The starting design is an 80-residue minibinder of two helices, modelled against a helix-turn-helix domain-containing protein from Bacillales. All structures and outcomes here are computer predictions, with nothing measured in a laboratory.

Target: MLSIRLKALRTQQSKTQQEMADLLGITRQGYAKYENNLGEPDNSTLAKLADYFEVSTDYLLGRTDNPESTAMSQQESDIAFKAFNDDPELGVWYKELPKSSEDELRKLRAIWEMIKNEQKK

Starting binder: SNMRIKILKYVEFLAIRQIRYRKWRITMTAFEIVQLEEAGEPKNAEILAKTKRLFSENKAILAENQEMLKITQEMLAELQ

A model of the two together, with the target as the first chain:
């Protein structure tokens, strides 16, 4: 799982294996072993890769399918969501929870357009 | 002004949630693209093309959301 996830993350950012090797301070061949399942990074190298790609080490290791990289946990997100919903000045806008991430995007865009129009005065 | 700060905080919250979701979608579609390309089966050409479109669409949405977040945080800094 590590090898293919590294390859996907690297190519997603249009990075060469040499560029990744330079980031890690190793040879290109040393890095290529990780992508070809011919070697495993130590914990320090794994942490550098996770930090660079902004994913968890659990994601790189295949322990989860969620690459998790936010500063806000699910619990903190749920609490913040409820606080906004309970605000009487905001609750009119937000009485219906988003039904999907696409519904959320549509609502975000609508509010954003209103903010931009107010700035134009 | 207090209402404007509340609205901007809400936009910030939604933008952060969208950015998290779009990064996840980009990662998953990139993973699928590599798997489909390595399999190299001609029957997968249509799904590969569709997956590449989804990848590009989510990258565009991510950039949009990151711009919203940046501007929103700048507005909040001015008001606070």
């Amino acid at each position: 799982m590590l090898s293919i996830r590294l390859k996907a993350l690297r190519t997603q950012q249009s990075k060469t294996q040499q560029e990744m090797a330079d980031l890690l301070g190793i040879t290109r061949q040393g890095y290529a072993k990780y992508e070809n399942n011919l070697g495993e990074p130590d914990n320090s190298t794994l942490a550098k890769l996770a930090d660079y790609f902004e994913v968890s080490t659990d994601y790189l290791l295949g322990r989860t399918d969620n690459p998790e990289s936010t500063a806000m946990s699910q619990q903190e997100s749920d609490i913040a969501f409820k606080a906004f919903n309970d605000d009487p000045e905001l609750g009119v806008w937000y009485k219906e929870l988003p039904k999907s991430s696409e519904d959320e995007l549509r609502k975000l865009r609508a509010i954003w357009e209103m903010i931009k129009n107010e700035q134009k005065k | 002004s207090n209402m404007r700060i509340k609205i901007l905080k809400y936009v910030e919250f939604l933008a952060i949630r969208q950015i998290r979701y779009r990064k996840w979608r980009i990662t998953m579609t990139a993973f699928e693209i590599v798997q489909l390309e390595e399999a190299g089966e001609p029957k997968n050409a249509e799904i590969l093309a569709k997956t590449k479109r989804l990848f590009s669409e989510n990258k565009a949405i991510l950039a949009e959301n990151q711009e919203m977040l940046k501007i929103t945080q700048e507005m909040l800094a001015e008001l606070q």

Binder helix 1 supplies most of the interface. Its Ile7, Tyr10, Val11, Phe13 and Leu14 lie against a hydrophobic target surface that includes Phe81, Phe84, Leu108, Ile111 and Ile115, while nearby lysine and arginine side chains pair with target acids. Farther along, it reaches the target's N-terminal helix. Binder helix 2 adds contacts around target Trp112. Each variant is made from the parent, the best design so far.

## Variant 1: Y10W/A15W

Placing two tryptophans in helix 1 is predicted to impair binding. Binder Trp10 adds target Ala80 and Phe81 to the tyrosine's contacts, and Trp15 reaches target Leu108 and Trp112. However, binder Gln18 and Met68 lose Leu108. The added bulk may displace useful packing, though neither mutation can be blamed alone.

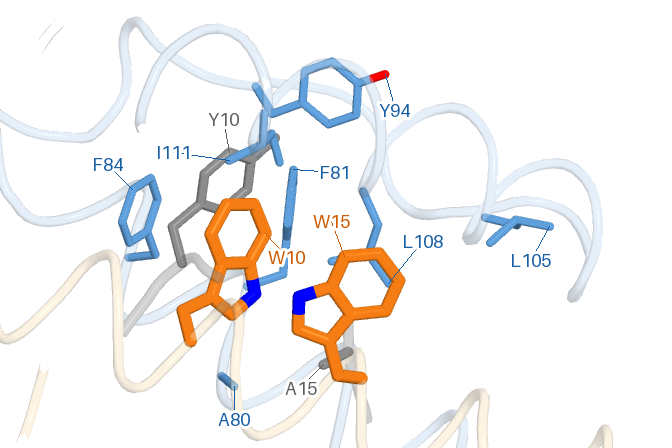
Y10W/A15W near target Phe81, Phe84 and Leu108, with old side chains gray, new ones orange and target residues blue. The close-ups each come from a single predicted structure, whose polar contacts are dashed; a bond that most other predictions lack is treated as absent in the text.

## Variant 2: F31Y

Adding a hydroxyl to binder Phe31 in helix 1 leaves the ranking about the same. Either ring rests against target Met1, Ile4 and Arg5, and the hydroxyl finds no hydrogen-bond partner on the target.

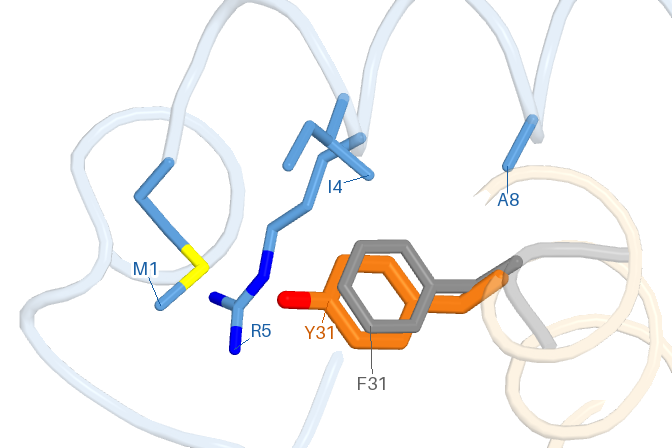
F31Y beside target Met1, Ile4 and Arg5.

## Variant 3: I61G

With glycine replacing Ile61 in binder helix 2, predicted binding hardly changes. Contact with target Leu105 disappears and the binder shifts, its Ile7 trading target Trp93 for Phe84 and Ile111. The isoleucine seems dispensable here.

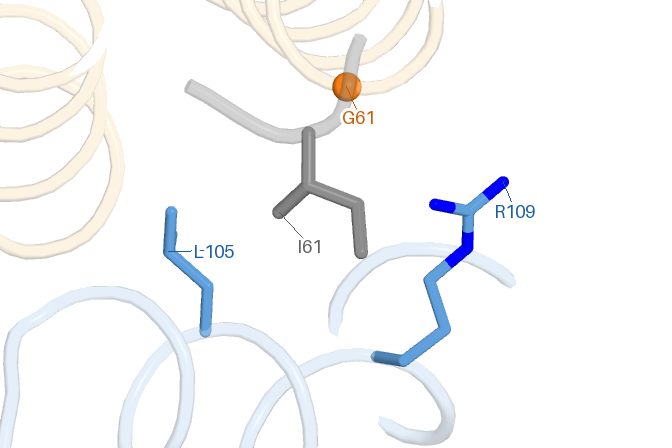
I61G near target Leu105 and Arg109.

## Variant 4: F55H

Histidine in place of Phe55 in binder helix 2 comes out level with the parent. The smaller ring only grazes target Gln12, where phenylalanine packs. Binder Ala30 picks up that contact, perhaps compensating.

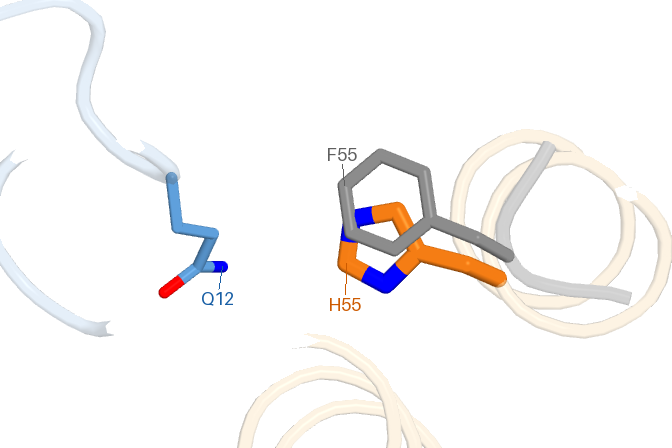
F55H beside target Gln12.

## Variant 5: V11W/T27L

This pair of helix 1 mutations ranks worse. In the parent, Val11 nestles among target Ile111, Trp112 and Ile115, and Thr27 meets target Tyr59. The variant cannot be placed reliably. Tryptophan may be too large for the valine's niche, but its effect is not separated from the leucine's.

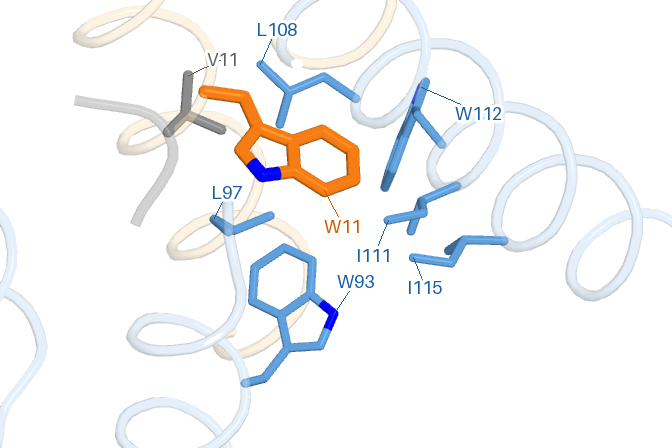
V11W among target Ile111, Trp112 and Ile115.

## Variant 6: M3E/T27K

Introducing these two charges into helix 1 makes little difference to the prediction. Binder Glu3 loses the methionine's contact with target Glu89, plausibly through repulsion. Binder position 27 leaves target Tyr59 for Leu9, Val55 and Pro67, and hydrogen-bonds to the target Glu54 backbone. Gain and loss may cancel.

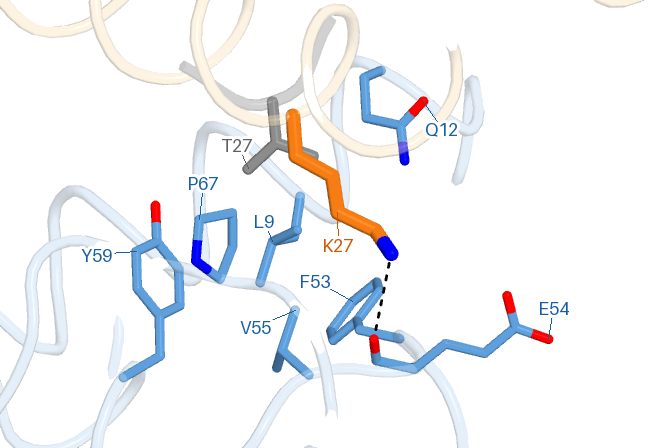
T27K with target Leu9, Glu54, Val55, Tyr59 and Pro67.

## Variant 7: F13H

Predicted binding is weaker when Phe13 in binder helix 1 becomes histidine. Phenylalanine spans target Met72, Ala80, Phe81 and Phe84, whereas histidine keeps only Ala80. A smaller, polar ring probably covers this greasy patch poorly.

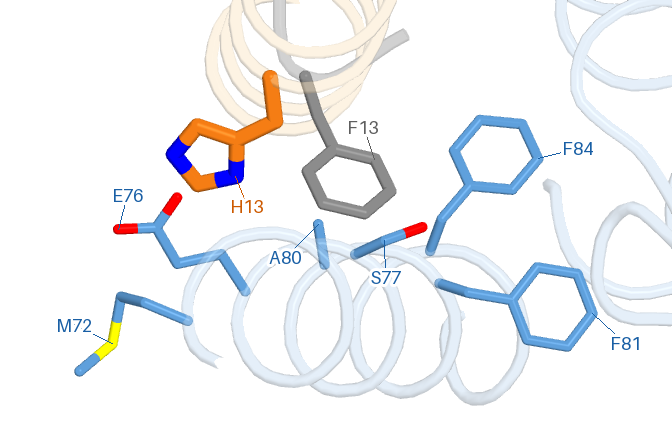
F13H facing target Met72, Ala80, Phe81 and Phe84.

## Variant 8: Y10F

Removing the hydroxyl from binder Tyr10 is predicted to improve binding. The pose shifts, and the ring keeps target Phe84 while exchanging Tyr94 and Ile111 for Ala80 and Phe81. Binder Ile7 also gains Phe84. A wholly nonpolar ring may be easier to bury against these aromatics. Y10F is carried forward.

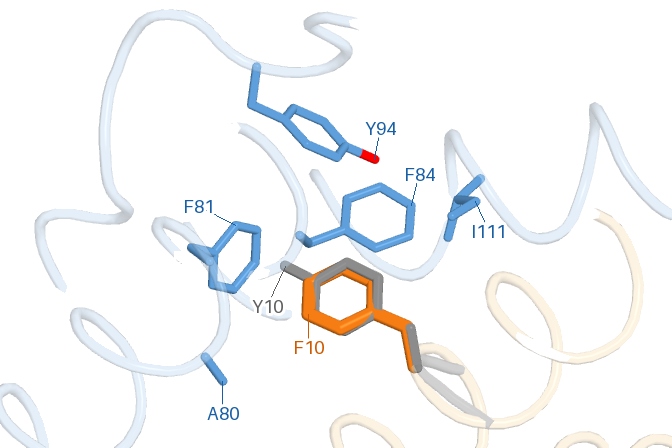
Y10F near target Ala80, Phe81 and Phe84, with the old binder laid onto the new pose.

## Variant 9: N65L

Swapping Asn65 in binder helix 2 for leucine has no clear effect on the ranking. Both side chains merely brush target Leu105 and Leu108, so the extra hydrophobic surface probably goes unused.

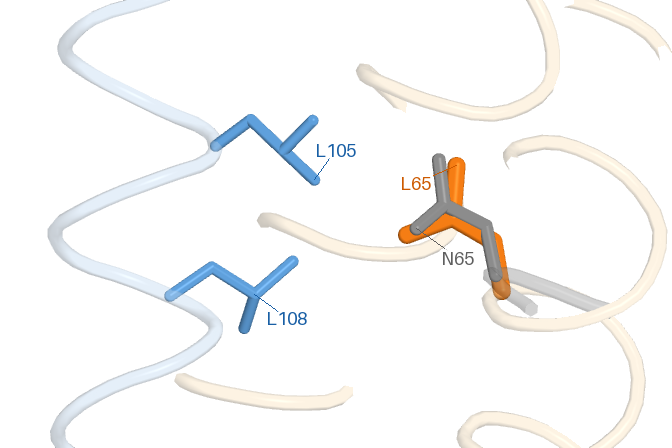
N65L near target Leu105 and Leu108.

## Variant 10: M68Y

Tyrosine at position 68 of binder helix 2 ranks about even with methionine. It retains target Leu108 and Trp112 but loses Arg109, while helix 1 contacts rearrange. The site appears to accept either large side chain.

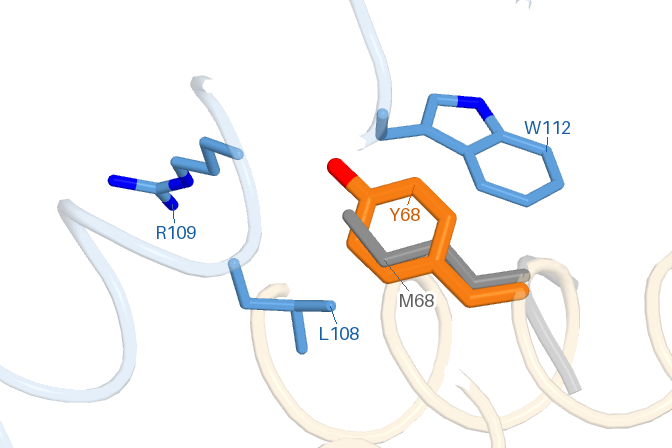
M68Y beside target Leu108, Arg109 and Trp112.

## Variant 11: E64D

Shortening Glu64 in binder helix 2 to aspartate leaves predicted binding much as it is. Both acids form a salt bridge with target Arg109, whose flexibility may absorb the difference in reach.

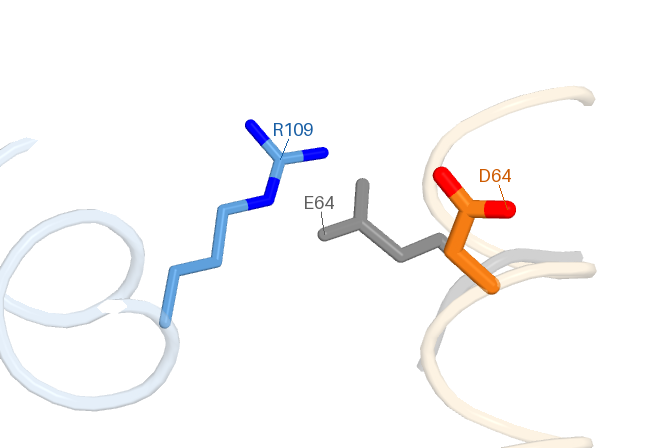
E64D opposite target Arg109.

## Variant 12: Q18R

Arginine in place of Gln18, midway along binder helix 1, ranks far worse. The glutamine hydrogen-bonds to the target's Ser101 backbone and to Glu104, and leans on Leu105. With arginine, no dependable pose emerges. The longer side chain presumably cannot reproduce that geometry, despite the acid nearby.

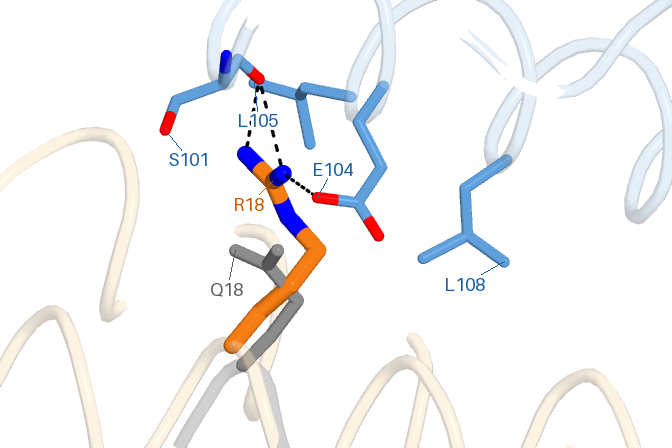
Q18R near target Ser101, Glu104 and Leu105.

## Variant 13: K6Q

Changing Lys6, early in binder helix 1, to glutamine comes out behind in the prediction. Lysine forms salt bridges with target Asp87 and Glu89 and touches Leu90, while glutamine only skims Asp87. This acidic loop seems to call for positive charge.

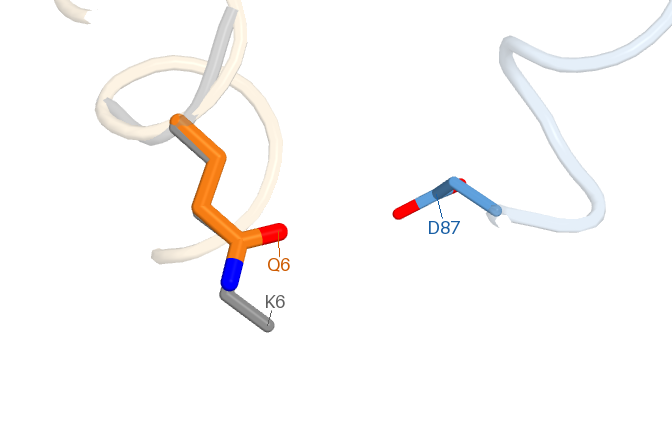
K6Q near target Asp87, with the old binder laid onto the new pose.

## Variant 14: M3R/M28N

Together, these helix 1 mutations rank better. Binder Arg3 keeps the methionine's contact with target Leu90, hydrogen-bonds to its backbone and forms a salt bridge with target Glu118. Binder Asn28 gives up packing against target Ala8, Leu9 and Gln12 for a hydrogen bond to Tyr59, while binder Trp24, Thr27 and Glu32 take over the vacated contacts. Either mutation could be responsible, and both join the parent.

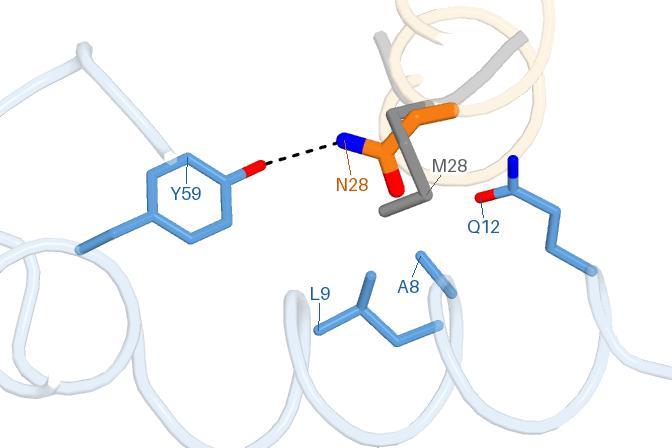
M28N with target Ala8, Leu9, Gln12 and Tyr59.

## Variant 15: F31Y

On this parent, tyrosine at binder position 31 again produces no clear change. Phe31 now sits against target Ala8, Thr11 and Gln12, and tyrosine keeps the same partners.

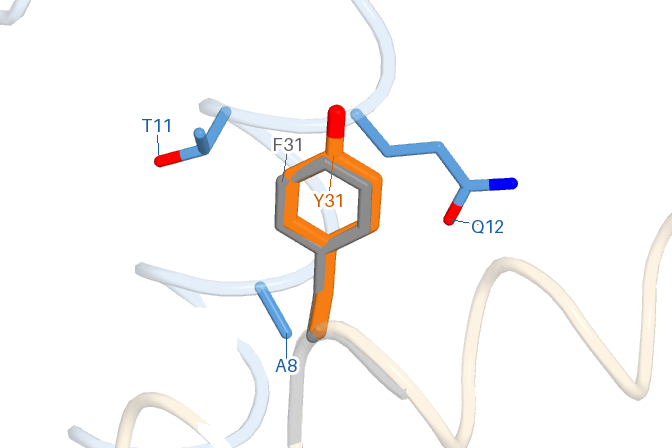
F31Y beside target Ala8, Thr11 and Gln12.

## Variant 16: R22N

The ranking holds steady when Arg22 in binder helix 1 becomes asparagine. The salt bridge to target Glu102 is lost, suggesting that this pair contributes less than those made by binder Lys6.

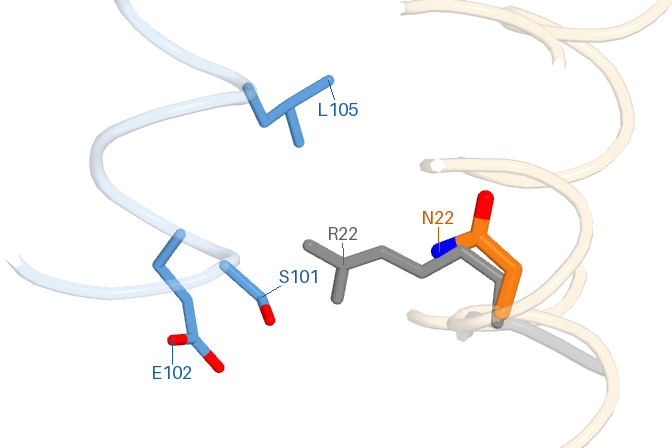
R22N near target Ser101, Glu102 and Leu105.

## Variant 17: Q35V

Valine in place of Gln35, late in binder helix 1, comes out ahead in the prediction. Both residues touch target Ile4, Lys7 and Ala8, so the contacts alone do not explain the gain. A compact nonpolar side chain may suit that surface better. Q35V is kept.

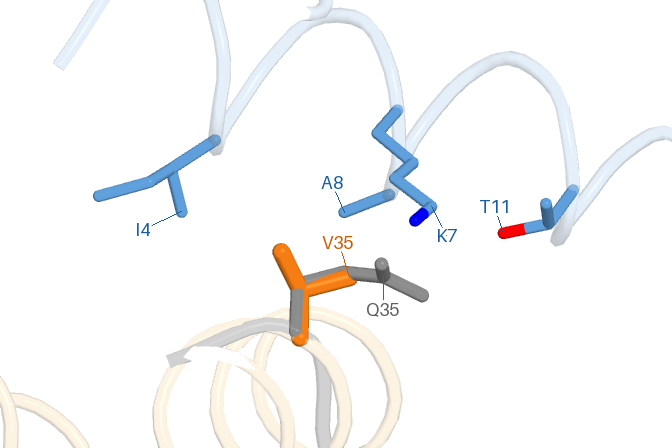
Q35V against target Ile4, Lys7 and Ala8.

## Variant 18: W24R

Replacing Trp24 in binder helix 1 with arginine makes predicted binding much weaker. Tryptophan covers target Leu9, Val55 and Pro67, but arginine retains only Pro67, and even distant binder Phe10 and Val11 lose contacts. The broad ring probably helps seat the whole helix.

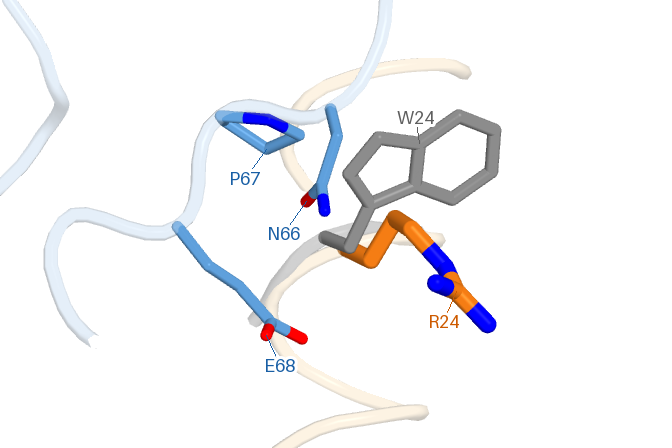
W24R near target Asn66, Pro67 and Glu68, with the old binder laid onto the new pose.

## Variant 19: F31Y

Made in the parent carrying Val35, F31Y ranks far worse. The ring moves from target Ala8, Thr11 and Gln12 to Met1, Ile4 and Arg5. Binder Arg17 loses its salt bridge to target Glu76, and binder Gln18 its hydrogen bond to target Glu104. Why the pose changes this time is unclear, but tolerance of the hydroxyl appears to depend on the surrounding sequence.

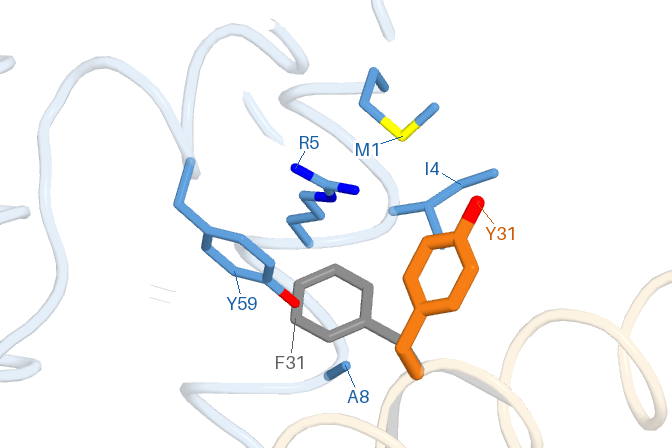
F31Y near target Met1, Ile4 and Arg5, with the old binder laid onto the new pose.

## The resulting design

The best design carries M3R/Y10F/M28N/Q35V. It ranks far better than the start, and its interface is predicted with confidence.

Final binder: SNRRIKILKFVEFLAIRQIRYRKWRITNTAFEIVVLEEAGEPKNAEILAKTKRLFSENKAILAENQEMLKITQEMLAELQ

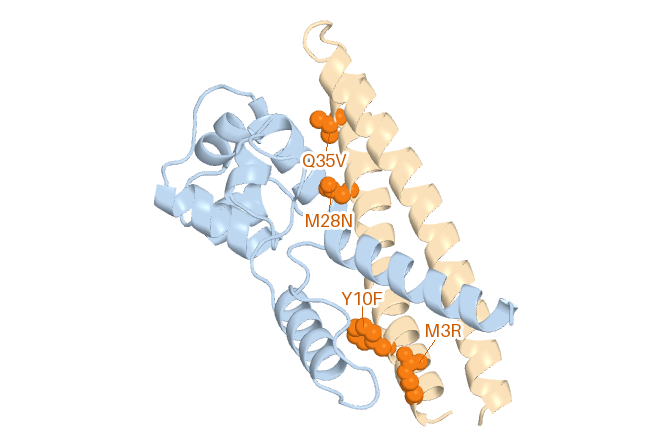
The final complex, with the target pale blue, the binder pale orange and the side chains changed from the start as orange spheres.

## What this target wants

The predictions favor a long helix with closely fitted nonpolar side chains. Binder Ile7, Phe10, Val11, Phe13 and Leu14 cover the target's hydrophobic face, binder Trp24 spans target Leu9, Val55 and Pro67, and binder Phe31 and Val35 meet the target's N-terminal helix.

Around that packing, they favor a positive charge at binder position 6 for the acidic loop and a hydrogen-bonding glutamine at 18. Binder Arg3 and Asn28 are supported as a pair. Binder position 22 and the tested sites in helix 2 are more forgiving.

The predictions argue against arginine at binder position 18 or 24, histidine at 13, glutamine at 6, and the bulkier pairs Y10W/A15W and V11W/T27L. They also disfavor binder Tyr31 once Val35 is present, so a mutation tolerated in one parent needs checking again in the next.